User: The target is an Lcl C-terminal domain-containing protein from Campylobacterota: MKSMVCLFFLIFFVQTMSAKCTKSFSLVQNNAEVYDKKTGLIWSRCTHGMSWKNGVGCVGEIELLTLKEARKIEQTNKKWRLPSIDELASLVDVACKDYPIDSTVFPDIDSDEGESTYWSRTTYLSNEETKEMPSLFYTMDFMQARVDAHTQGIAYKIRWVRNKK
The starting minibinder is: GKELRWTKVPEVKVLVLRDLIPLLKANVMTEDEIREVAAALIAKYAPPDFTDLDPRLTMRSVMGYAYEEGFVPRTHPR

Backbone model:
């Protein structure tokens, strides 16, 4: 009788302690790209400046870009584009254990400074807009699952995306 | 916790920039003077109980604009 109670207790504990990401991704292009079937999007697995190496992970150094710099690179690269804020938000998964994004799929989220902020192409619309106001653009901080918006002259991380088709 | 969260900080940034830009255009200001005026505007527009405000993020947008538009020379990494 005591043995059966301990067995049920252990089974219950294992089930309740199983915190796992709920979003499912496929690795494509020799594990260097991330396919999200639910959105039809393919993401670069590594942040701009790094490249995927099987057996190692993302190698190189992250290159932070202003939004203008990122748009110049985008214009010369027909494969990749800047994501919208909604597309970045689609990667957020609050059920994940360590970060609010799958850090096995995206292993370069970690940051020394407690933020991991990525540019989107989406303009922040304000009621205070005048012709002299600079545009603000949305950003995603994957350490905090926080959406903010900034003037475009700040250098942030870039995660490139494309439609599967 | 880790819930996806949309901050109200961009609204503060808009109001700060709205008031700061005319001052930048009408005056020659050092970087320290710009930061001092911006800090005062951040304090003016942040509500007392706005716990989601990190004034460093608003200051980052202000200074990014000032550097990009050439109001001050960029002396730090962007």
Where do they meet?

Expert: The binder's opening loop runs along the target strand from Ala145 to His150. Its first helix lies over target Tyr124 to Pro134, and its third sits against His150 to Tyr156. All structures and binding effects here are computed predictions, not measurements. Residues numbered above 78 are the target's, and the rest are the binder's unless noted.

User: Does binding rise after Arg60→Lys, in the third helix?

Expert: No, it is predicted to fall. Arg60 forms a salt bridge with target Glu115, hydrogen bonds to Tyr156 and rests on Ile154. Lysine keeps only the Ile154 contact. The charge is unchanged, so arginine's reach and branched tip probably matter.

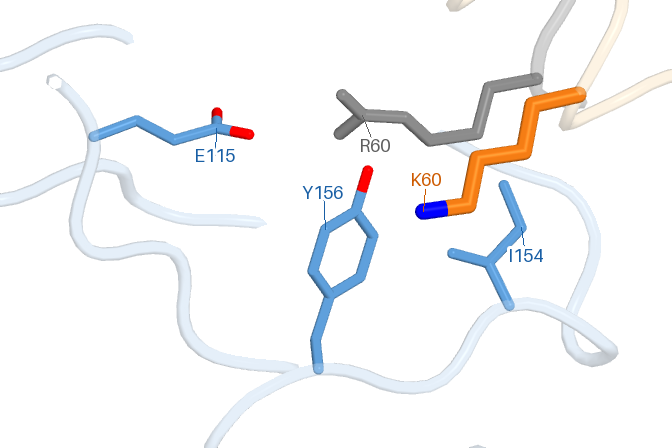
Arg60→Lys, with the old side chain gray, the new one orange, and target Glu115, Ile154 and Tyr156 blue. Throughout, dashed lines are the polar contacts of just the one model drawn; only those that persist from model to model count as bonds in the text.

User: Would Val9→Ile, in the first helix, make a stronger or weaker binder?

Expert: Neither; predicted binding is comparable. Val9 only grazes target Asp148, and isoleucine finds no lasting contact, so the extra carbon seems to have nothing to fill. The starting design stays.

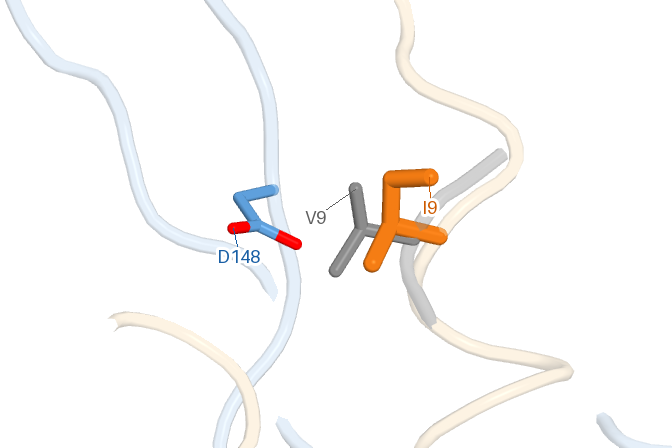
Val9→Ile near target Asp148.

User: Is Leu17→Val, in the same helix, an improvement?

Expert: No, a predicted regression. Leu17 lies against target Met133, while the shorter valine meets Pro134 instead. Elsewhere, Ile21 leaves Pro134, Leu57 leaves His150, and Ser61 loses a hydrogen bond to Thr151. The cost may come from this wider loosening.

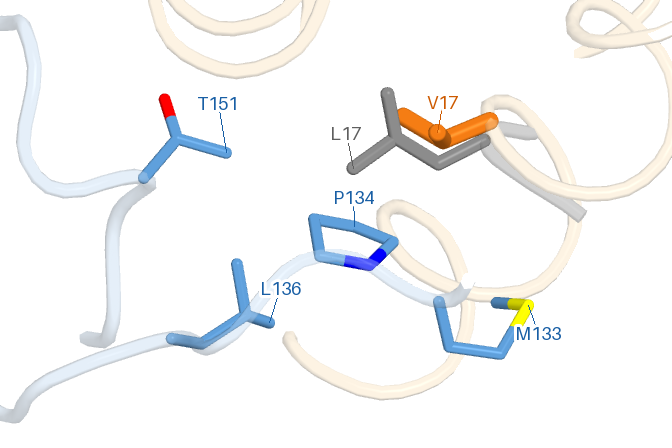
Leu17→Val beside target Met133, Pro134, Leu136 and Thr151.

User: Does binding go up with Ser61→Asp, in the third helix?

Expert: No, computed binding goes down. Ser61 hydrogen bonds to target His150 and Thr151. Aspartate keeps the His150 bond and packs against His150 and Ile154, but loses the side-chain bond to the Thr151 backbone. Serine's hydroxyl can donate a hydrogen bond and a carboxylate cannot, which may explain the drop.

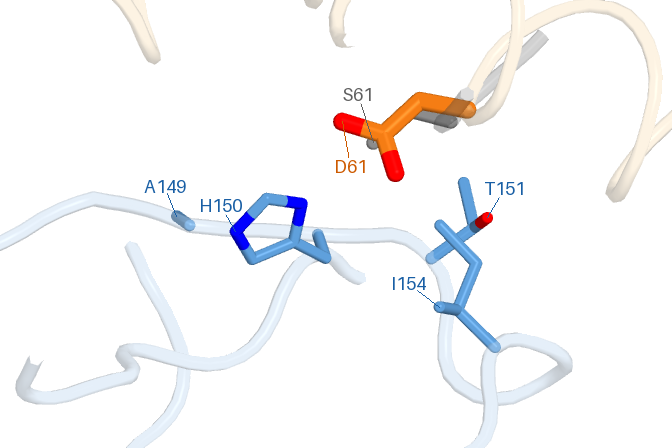
Ser61→Asp with target Ala149, His150, Thr151 and Ile154.

User: With Glu68→Asp, further along that helix, is the binder stronger or weaker?

Expert: About the same, by prediction. Both acids form a salt bridge with the target's own Lys68. The shorter aspartate gives up packing on Gly153, which apparently contributes little.

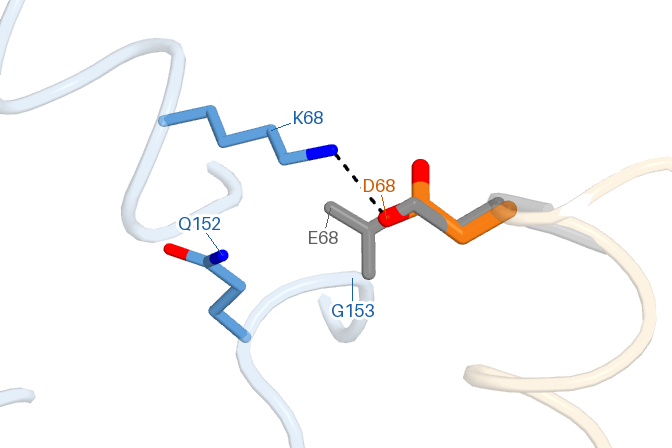
Binder Glu68→Asp with target Lys68, Gln152 and Gly153.

User: Does Arg5→Gln, in the opening loop, improve binding?

Expert: No, modelled binding is neither better nor worse. Glutamine removes a positive charge close to target Arg146 and packs against that residue. Both versions hydrogen bond backbone to backbone with Ala145 and Val147, so this position probably works mainly through its main chain.

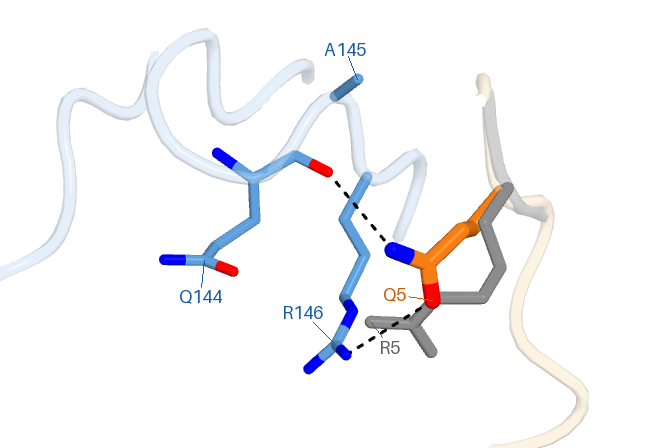
Arg5→Gln alongside target Gln144, Ala145 and Arg146.

User: Does binding increase after Glu3→Leu, in the same loop?

Expert: No, the prediction stays flat. Glutamate and leucine alike just brush target Val94, Gln144 and Ala145, likely too lightly for a hydrophobic side chain to help. A new salt bridge between binder Asp54 and target Arg146 brings no net gain.

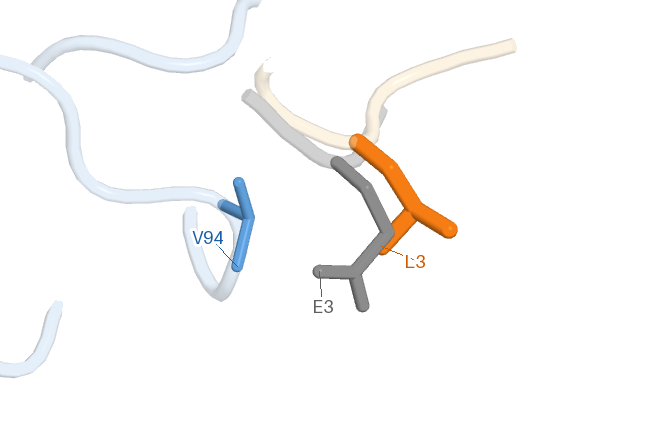
Glu3→Leu near target Val94.

User: Would you call Tyr65→Leu, in the third helix, stronger or weaker?

Expert: Weaker, in the prediction. Both residues pack against target Pro134 and Thr151, so the contacts alone don't explain it. A flat aromatic ring may cover the proline better than leucine's branched end.

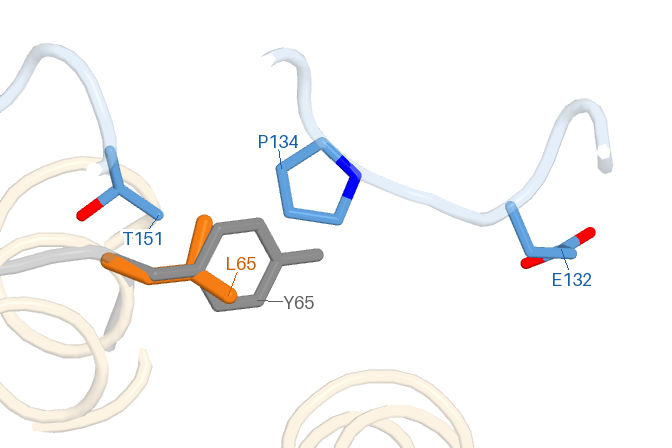
Tyr65→Leu with target Glu132, Pro134 and Thr151.

User: Is Arg18→Phe, in the first helix, a step forward?

Expert: No, a predicted step back. Arg18 forms a salt bridge with target Glu128, which phenylalanine trades for packing on Met133. Binder Val14 also loses touch with Ser126 and Glu128, and Thr7 drops a hydrogen bond to Val147. This acidic spot seems to suit a basic partner. The starting design remains the best so far.

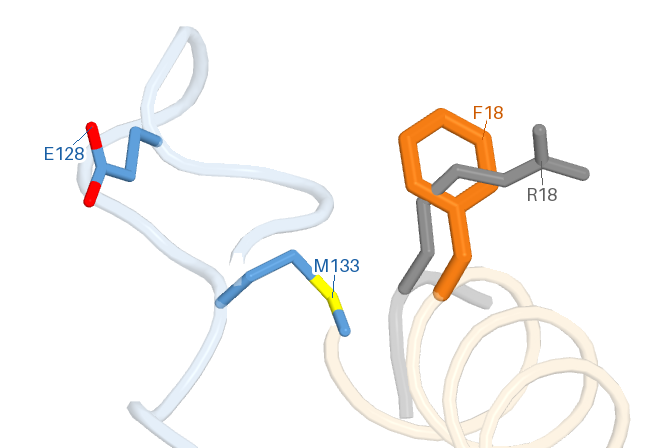
Arg18→Phe beside target Glu128 and Met133.

User: Does binding rise after Gly64→Ala, in the third helix?

Expert: Yes, it is predicted to rise. Glycine makes only glancing contact with target Thr151, Gly153 and Ile154, whereas alanine's methyl settles against Gly153 and Ile154. It plausibly fills a small gap, and alanine also favors helices. Binder Glu11 gains hydrogen bonds to target Tyr124 and Ser126, but these also appear in designs that fare worse. This becomes the best design so far.

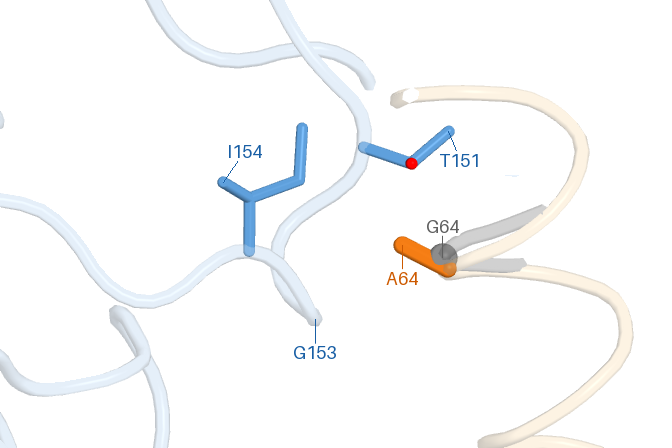
Gly64→Ala with target Thr151, Gly153 and Ile154.

User: On that design, would Ala64→Arg be stronger or weaker?

Expert: Far weaker, as modelled. Arginine still touches target Ile154 and hydrogen bonds to the Gly153 backbone, but alanine's packing on Gly153 is gone, as are the Glu11 bonds. A space that suits a methyl is probably too tight for a long, charged side chain. Ala64 stays.

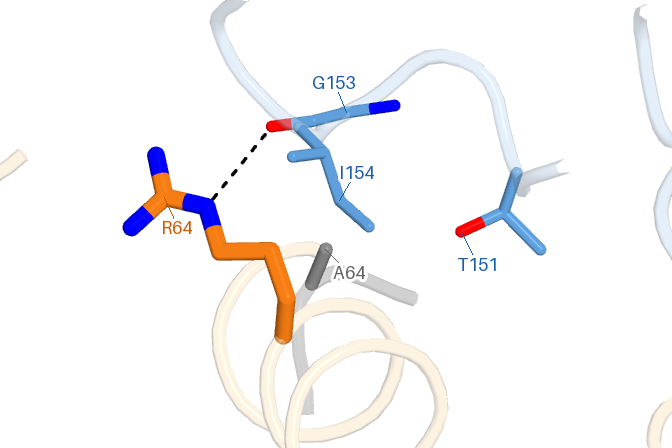
Ala64→Arg with target Thr151, Gly153 and Ile154.

User: Does adding Lys13→Ile, in the first helix, improve things?

Expert: Yes, a predicted improvement. Lys13 forms a salt bridge with target Asp148 and hydrogen bonds to His150 and the Ala149 backbone. Isoleucine gives up all of these and packs against Leu136. Binder Thr7 now hydrogen bonds to Asp148, Lys2 bonds to Gln144, and Leu17 also reaches Pro134. Burying a hydrophobic side chain may be worth more here than polar bonds that require stripping water from lysine. The best design so far now carries Gly64→Ala/Lys13→Ile.

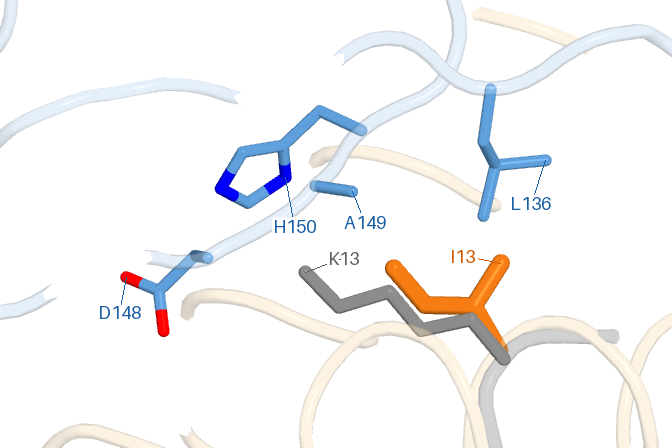
Lys13→Ile among target Leu136, Asp148, Ala149 and His150.

User: Starting from there, does binding go up with Ser61→Arg?

Expert: No, predicted binding falls sharply. Arginine packs against target His150 and Ile154 and hydrogen bonds to Tyr156, but loses serine's bonds to His150 and Thr151. Neighboring Arg60 also loses its salt bridge with Glu115. Together with the aspartate result, this suggests the position needs a small hydroxyl that fits against Thr151.

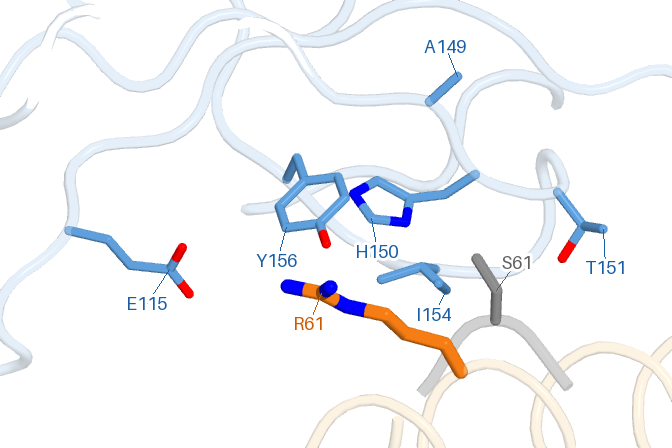
Ser61→Arg with target Glu115, Ala149, His150, Thr151, Ile154 and Tyr156.

User: If Leu17→Val were made on the best design so far, would it be stronger or weaker?

Expert: Neither; computed binding is comparable. Here leucine and valine both touch target Met133 and Pro134, although Ser61 loses its bond to His150. In the starting design, valine lost Met133, so the cost of this mutation seems to depend on its surroundings. Leu17 stays.

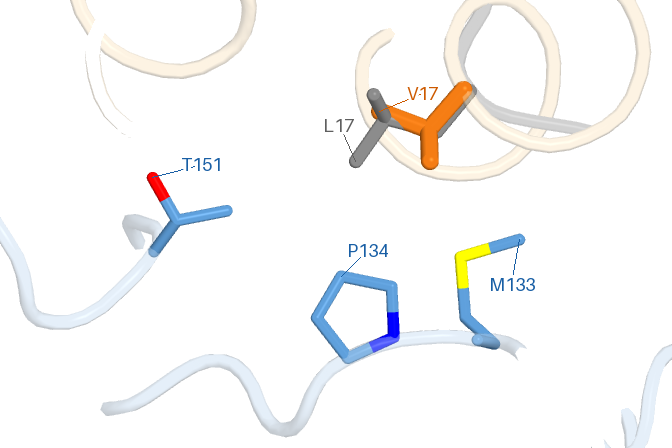
Leu17→Val beside target Met133, Pro134 and Thr151.

User: Is Leu4→Glu, in the opening loop, an improvement?

Expert: No, a large predicted regression. Leu4 nestles against target Val92 and Met140, while glutamate holds no stable contact. Binder Lys2 also lets go of Gln144, and Arg5 loses its backbone pairing with Ala145. The hydrophobic patch likely rejects the charge, freeing this end of the loop.

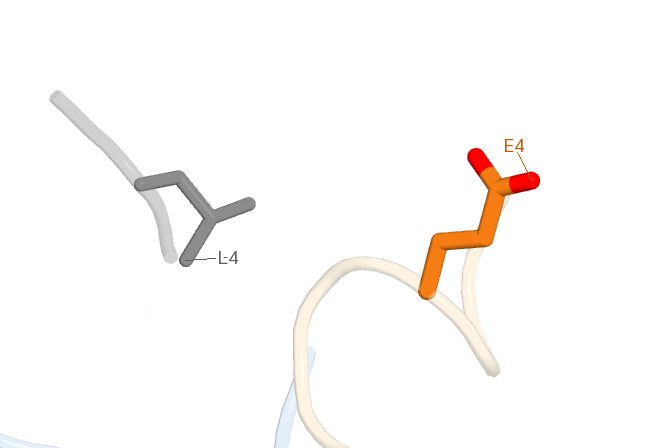
Leu4→Glu, with the old binder laid onto the new pose and no target residue close enough to draw.

User: Which design is best overall?

Expert: The one with Lys13→Ile/Gly64→Ala, which has a confidently modelled interface and is predicted to bind far better than the start: GKELRWTKVPEVIVLVLRDLIPLLKANVMTEDEIREVAAALIAKYAPPDFTDLDPRLTMRSVMAYAYEEGFVPRTHPR

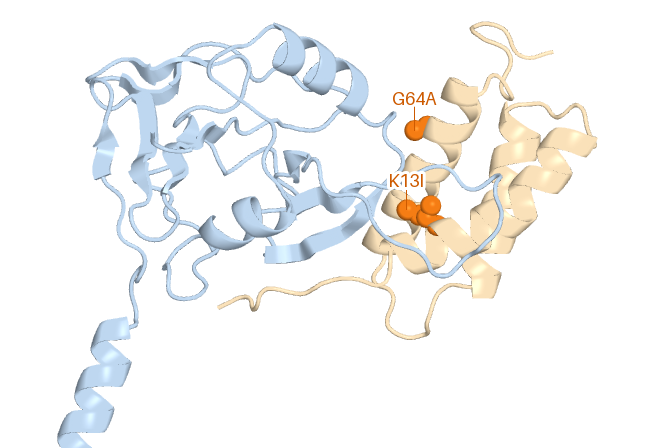
The whole final complex, with the target pale blue, the binder pale orange, and the Lys13→Ile/Gly64→Ala side chains as orange spheres.

User: What does this target want from a binder?

Expert: In the opening loop, the predictions favor a hydrophobic residue at position 4 against target Val92 and Met140, followed by backbone pairing with Ala145 and Val147. Trp6 packs on Ile85, Tyr138 and Val147, though no mutation tests it.

In the first helix, they favor isoleucine at 13 against target Leu136, hydrophobic packing from 17 onto Met133 and Pro134, with leucine the safer choice, and arginine at 18 beside Glu128.

In the third helix, they favor arginine at 60 for target Glu115 and Tyr156, serine at 61 for His150 and Thr151, alanine at 64 against Gly153, and tyrosine at 65 over Pro134. Positions 3, 5, 9 and 68 tolerate the mutations tried, without predicted gain.

Above all, the predictions argue against an acid at 4 and against long, charged side chains at 61 or 64, where the new polar contacts do not appear to make up for the lost fit.